# Side-chain chemistry at a minibinder interface with a Streptomyces carrier domain

A surface that mixes exposed hydrophobic groups with acidic side chains poses a chemical problem: a binder has to cover the former without stripping the latter of water and leaving them unpaired. The site considered here, on a carrier domain-containing protein from Streptomyces, is such a surface.

Target sequence: MTDHHTAPPEPTAPGRVRAVVTEEWSGALGLPRSPQLRGDEDFFEIGGNSMQAIVMLDRIGARLAVEPSVEALYLDGTLDALVEHCEDVVREEHRAGHVTGGRDTGPR

The starting binder, a helical protein of 83 residues: SEEERRAIELLERLKVAYDRGEDVDFSEEELRALLRYLIGKYLGARASTDFPSPEAQEAELGFLDKMIIFARKQHKIAKRASK

Computed backbone of the complex, before any changes:
Amino acid sequence: MTDHHTAPPEPTAPGRVRAVVTEEWSGALGLPRSPQLRGDEDFFEIGGNSMQAIVMLDRIGARLAVEPSVEALYLDGTLDALVEHCEDVVREEHRAGHVTGGRDTGPR
Amino acid sequence: SEEERRAIELLERLKVAYDRGEDVDFSEEELRALLRYLIGKYLGARASTDFPSPEAQEAELGFLDKMIIFARKQHKIAKRASK
């Protein structure tokens, strides 16, 4: 517990996705800022509802430039699972963005 | 469809259990299918402009939210019981 505060703060550090997800998670649930959020907490078991979940995922997606799966959250709603899912989606989007055949910058 | 009809039957039984505060004896596969159905219904209802009033839409979303949360609980129970 006492040693985890040495996490890297760099913009490209492995913890960026977790930081974004954790901020939006706390905001969606109306929780105070807390560095002690547990990764095994389930969004719906601690009082989250479907509207809060969808809004949270929209905000995460906008900040990470990805589209997290709504179904994935409902099947495993823990903070750790959501972070892992978002990391996977970001990694896949990064690979897709390096494909030379698609330079689509049109508005959405 | 056959899958939709099955999901509706499971939902009816889920609601009865919910009202009684009881667990269901559904398989993990049945609960996963039911959750997929309910999530689709929720997203469809949220996006719909066909409700007779905003209050009717809110009531439907509230019902679906309760059923989704309860089905999730049942899925976690069934998942822990399987190996």
């Amino acid at each position: 517990m006492t040693d985890h505060h040495t996490a890297p703060p760099e913009p490209t550090a492995p913890g960026r996705v977790r930081a974004v997800v954790t901020e939006e998670w706390s905001g969606a649930l109306g929780l105070p800022r807390s560095p002690q959020l547990r990764g095994d907490e389930d969004f719906f078991e601690i009082g989250g509802n479907s509207m809060q979940a969808i809004v949270m995922l929209d905000r995460i997606g906008a900040r990470l430039a990805v589209e997290p799966s709504v179904e994935a959250l409902y099947l495993d709603g823990t903070l750790d699972a959501l972070v892992e899912h978002c990391e996977d989606v970001v990694r896949e989007e990064h690979r897709a963005g390096h494909v030379t055949g698609g330079r689509d910058t049109g508005p959405r | 469809s056959e899958e939709e009809r099955r999901a509706i039957e499971l939902l009816e039984r889920l609601k009865v259990a919910y009202d009684r505060g009881e667990d269901v004896d559904f398989s993990e596969e049945e609960l996963r299918a039911l959750l997929r159905y309910l999530i689709g219904k929720y997203l469809g209802a949220r996006a719909s402009t066909d409700f007779p009033s905003p209050e009717a839409q809110e009531a439907e979303l509230g019902f679906l939210d309760k059923m989704i949360i309860f089905a999730r609980k049942q899925h976690k129970i069934a998942k822990r019981a399987s190996k």

All structures and binding outcomes described here are computed, and none is measured.

At the start, the binder's second helix lies against target S50, M51, I54, E71 and Y74, while its third helix meets target D42, F44, E45, S50 and Y74. Each candidate makes one or more swaps in the parent sequence, meaning the best design so far, and is compared with it. Residues belong to the binder unless marked as the target's.

## R32→Y/D65→I

This pair of swaps gives lower predicted affinity. In the parent sequence, R32 on the second helix only grazes target L75, whereas D65 on the third helix hydrogen-bonds to the backbone and side chain of target S50. Isoleucine cannot make those bonds, which is a plausible cause, but the candidate has no reliable modelled pose and does not separate the swaps.

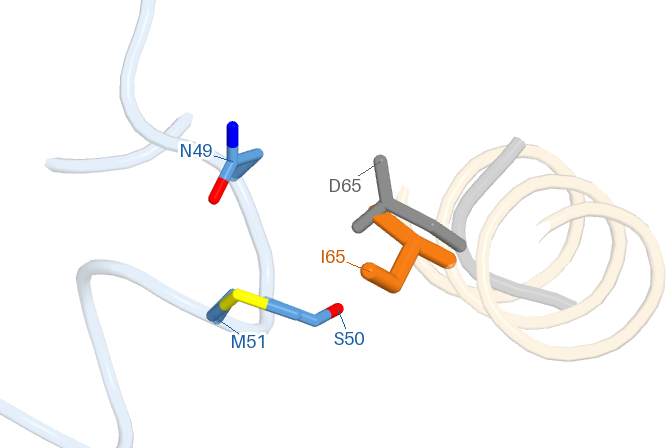
D65→I laid onto the parent's pose near target N49, S50 and M51, with the old side chain in gray, the new one in orange and target residues in blue. These views use one predicted model apiece and draw its polar contacts as dashes; some don't hold up in repeat predictions, and the text doesn't count them.

## D65→Y/R72→I

Predicted affinity is lower when these third-helix positions change together. R72 ordinarily forms a salt bridge with target D42, rests against target F44 and Y74, and hydrogen-bonds to the backbone of the latter. Isoleucine has no polar group to offer here, and tyrosine puts a large ring where D65 meets target S50. Either could be responsible, as the binder's placement is uncertain.

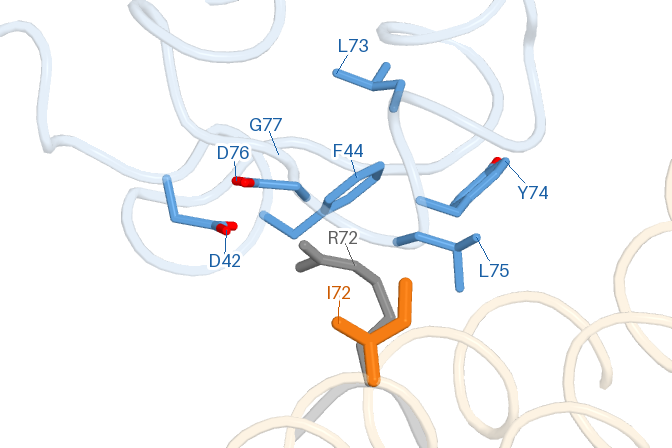
R72→I superimposed on the parent's pose, beside target D42, F44 and Y74.

## I39→T

Threonine at position 39 leaves predicted affinity about the same. I39, on the second helix, leans on target Y74. T39 keeps that contact and also touches target V70 and E71, while R36 settles against target E71. A wider set of contacts need not improve a design, and the parent sequence keeps isoleucine.

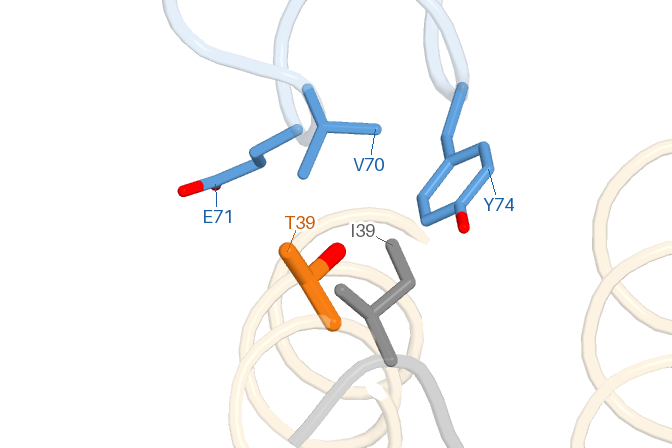
I39→T with target V70, E71 and Y74.

## R36→N/R72→W

Replacing both arginines lowers predicted affinity. Neither new residue is charged, so neither can reproduce the salt bridges from R36 to target E71 and from R72 to target D42. No dependable pose emerges, and lost charge cannot be distinguished here from the bulk of tryptophan.

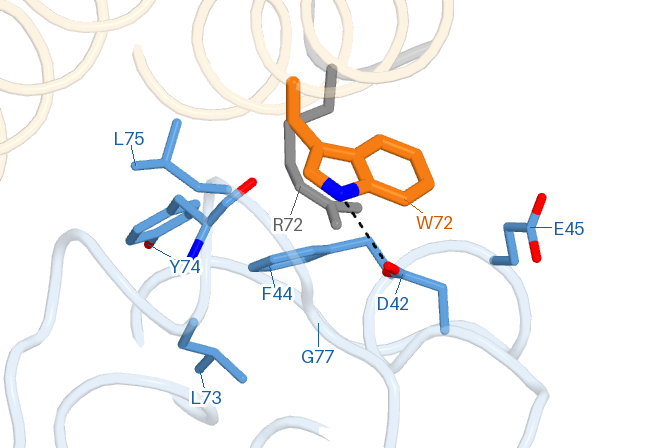
R72→W among target D42, F44, E45 and Y74.

## F26→L

With leucine at position 26, predicted affinity is higher. This residue lies in a loop, and neither side chain makes lasting contact with the target, so the contacts do not explain the gain. An effect on the binder's own structure is possible. L26 enters the parent sequence.

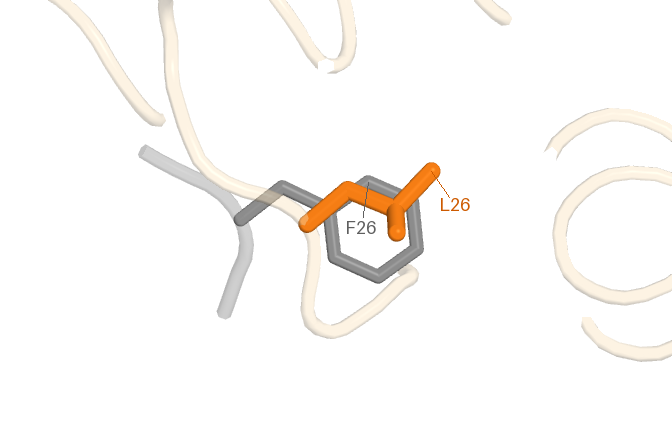
F26→L, with no target residue near enough to be drawn.

## R72→W

On its own, this swap makes predicted affinity much lower. The flexible arginine reaches target D42 while lying along target F44 and Y74, but with tryptophan the binder cannot be placed with confidence. Aromatic neighbours evidently do not guarantee a fit for another ring, and the rigid indole may be too bulky for this space.

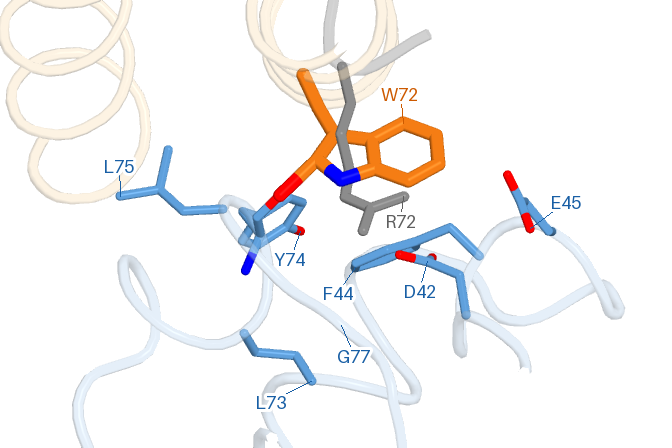
R72→W beside target D42, F44, Y74 and L75.

## R32→Q/R72→S

Predicted affinity is essentially unchanged for this candidate. Q32 retains the contact that R32 makes with target L75 and adds a hydrogen bond to target E71. S72 gives up the salt bridge to target D42 and the packing against target F44 and Y74, yet still bonds to the backbone of target Y74.

Arginine is therefore dispensable in this setting, which suggests that tryptophan's problem is shape more than lost charge, although Q32 could be offsetting a cost. Neither swap is carried forward.

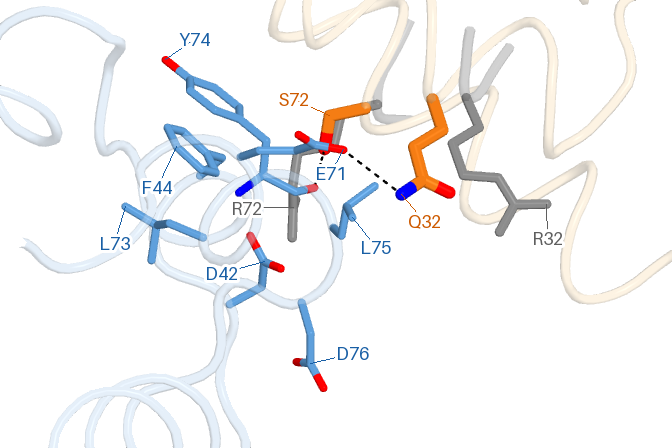
R32→Q and R72→S with target D42, F44, E71, Y74 and L75.

## D65→I

Isoleucine alone at position 65 yields far lower predicted affinity. The carboxylate that bonds to the backbone and hydroxyl of target S50 is gone, and no trustworthy pose remains. Covering polar groups without supplying hydrogen-bond partners is generally costly, and that probably applies here.

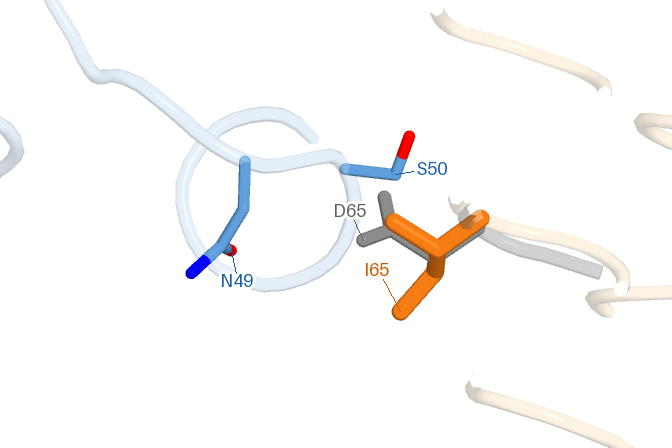
D65→I next to target N49 and S50.

## R36→N/D65→A

This combination has much lower predicted affinity than the parent sequence. It removes both the charge that pairs with target E71 and the group that bonds to target S50, leaving the binding arrangement unresolved. Alanine is unlikely to clash, so any harm at position 65 would more plausibly come from missing bonds, though N36 may share the blame.

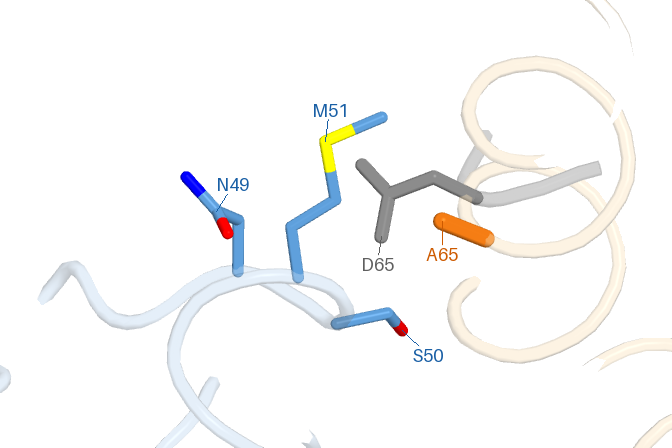
D65→A near target N49, S50 and M51.

## L35→F/D65→L

Far lower predicted affinity follows these swaps. L35, on the second helix, only brushes target L75 in the parent sequence, and without a reliable pose the effect of phenylalanine is unknown. Leucine resembles aspartate in outline but cannot hydrogen-bond through its side chain to target S50, consistent with a need for polar chemistry at position 65.

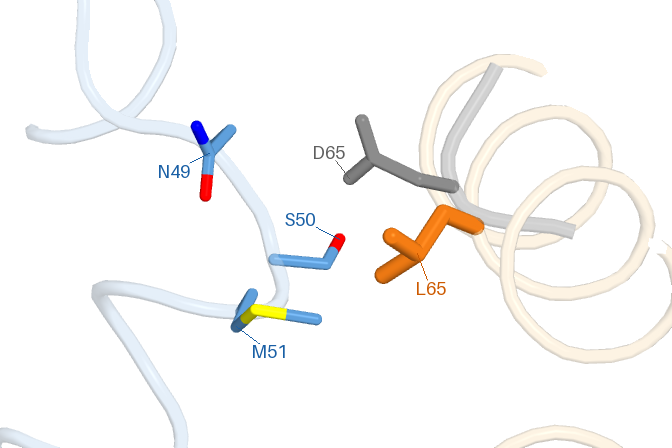
D65→L alongside target N49, S50 and M51.

## R32→Y/Y42→T

The candidate comes out with lower predicted affinity. Y32 keeps contact with target L75 and also meets target E71. Further along the second helix, Y42 covers target S50, M51 and I54 and bonds to the backbone of target M51, whereas T42 only touches that methionine.

Although R46 gains contact with target M51, D65 loses its close packing against target S50, and I69 no longer rests on target F44. Losing the ring at position 42 may loosen the wider interface, but that swap is not isolated.

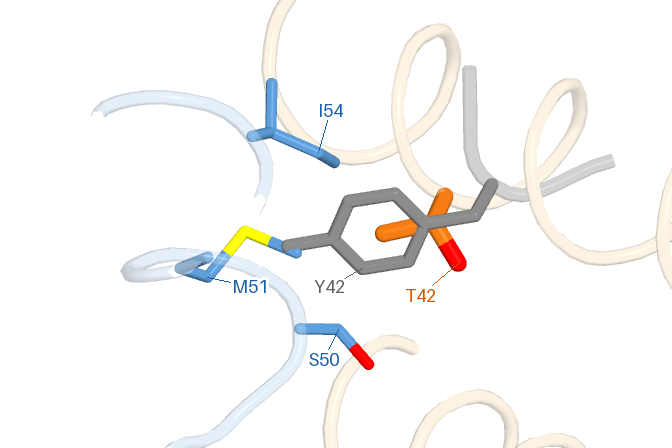
Y42→T with target S50, M51 and I54.

## D65→N

Exchanging the acid for its amide lowers predicted affinity. N65 preserves the hydrogen bonds and packing with target S50, but Y42 loses its bond to the backbone of target M51. The penalty is milder than for isoleucine alone, suggesting that hydrogen bonding supplies part of aspartate's value and that its charge or exact geometry supplies more.

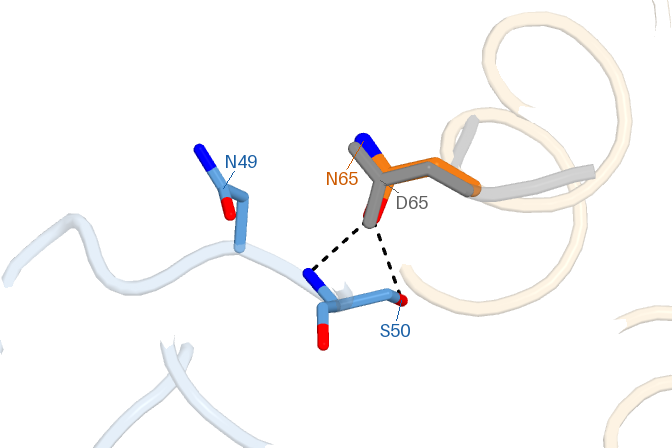
D65→N beside target N49 and S50.

## I68→L

Predicted affinity is much higher with leucine at this third-helix position. Both isomers lie against target Y74, and the added contact is elsewhere, between R46 and target M51, so the contacts say little about the size of the gain. Leucine branches further from the backbone and generally suits helices better, which may help the binder seat itself. The parent sequence now carries L26 and L68.

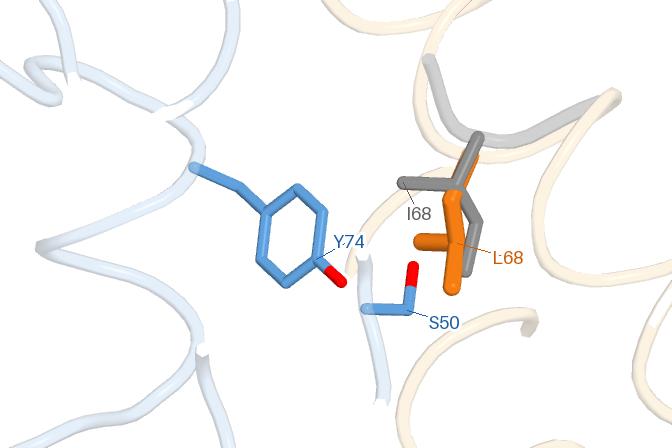
I68→L with target S50 and Y74.

## R36→L

This swap makes no appreciable difference to predicted affinity. Leucine still lies against target E71 but cannot form arginine's salt bridge, and H75 loses its contact with target L75. The bridge thus appears to contribute little overall, perhaps because water competes for both charges. R36 stays in the parent sequence.

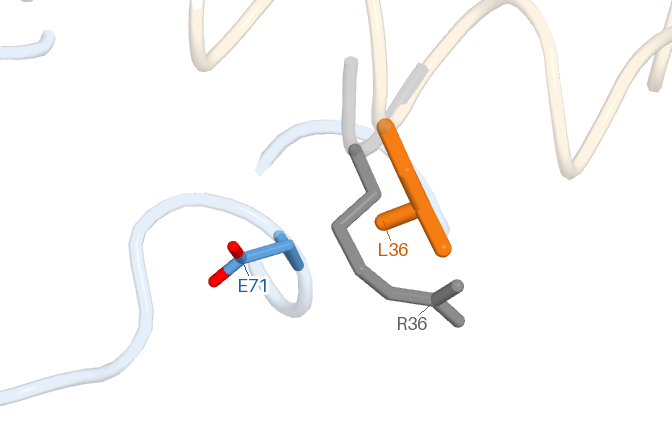
R36→L next to target E71.

## Y42→F/R72→S

Together, these swaps give higher predicted affinity. F42 loses the hydrogen bond to the backbone of target M51 but, unlike threonine, still covers target S50, M51 and I54, implying that the ring matters more than the hydroxyl. S72 relinquishes target D42 and F44 while keeping contact with target Y74 and the bond to its backbone.

The contacts reveal no clear source of improvement, and neither swap can be credited alone. Both pass into the parent sequence.

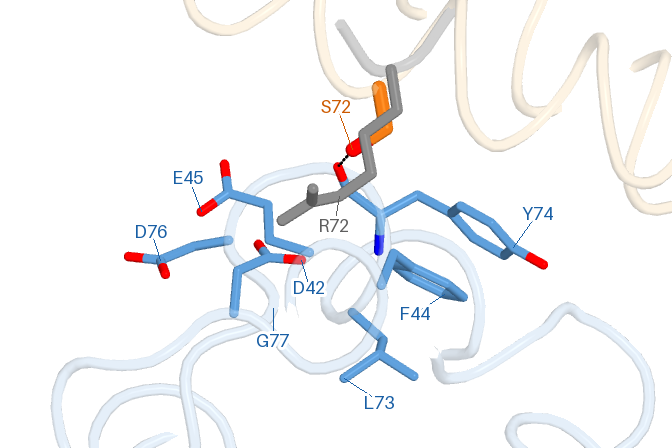
R72→S among target D42, F44, E45 and Y74.

## L43→M

With methionine at position 43, predicted affinity holds roughly level. Old and new side chains both reach from the second helix to target I54, so either hydrophobic residue seems adequate. Leucine is retained.

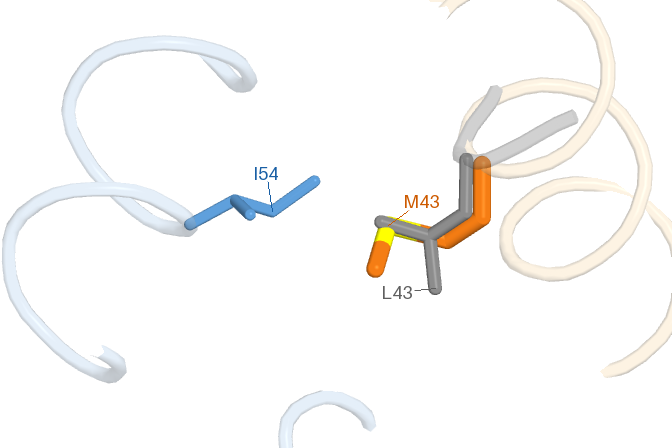
L43→M against target I54.

## The design carrying F26→L/Y42→F/I68→L/R72→S

The best design overall combines these four swaps. Its predicted affinity is much higher than that of the starting binder, and its interface is modelled with confidence.

Final sequence: SEEERRAIELLERLKVAYDRGEDVDLSEEELRALLRYLIGKFLGARASTDFPSPEAQEAELGFLDKMLIFASKQHKIAKRASK

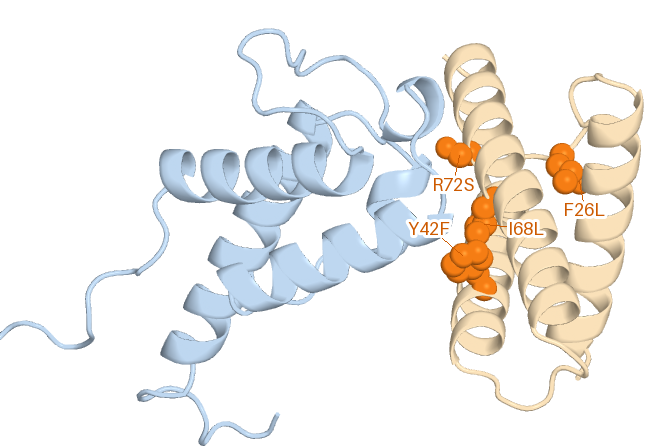
The whole final complex, with the target in pale blue, the binder in pale orange and side chains that differ from the start as orange spheres.

## What the target wants from a binder

The predictions favor a polar anchor flanked by hydrophobic packing. The anchor is D65, bonded to the backbone and side chain of target S50. Every candidate that replaces it has lower predicted affinity, even with asparagine, and a nonpolar residue there is particularly to be avoided.

Around that anchor, leucine is strongly favored over isoleucine at position 68, against target Y74. Position 42 appears to need an aromatic ring across target S50, M51 and I54, with the hydroxyl optional, although this evidence comes from paired swaps. Position 72 accepts arginine or serine, both of which bond to the backbone of target Y74. Serine together with F42 is the favored combination, and tryptophan is strongly disfavored. Away from the interface, leucine is preferred to phenylalanine at position 26.

Other positions look more permissive: threonine serves at 39, methionine at 43 and leucine at 36. The final model also places I69 on target F44 and pairs R46 with target D58 and K76 with target D42, but no swap tests these contacts. Among those tested, the predictions favor preserving the aspartate at target S50 and the fit around target M51, I54 and Y74 over keeping the salt bridges of R36 and R72.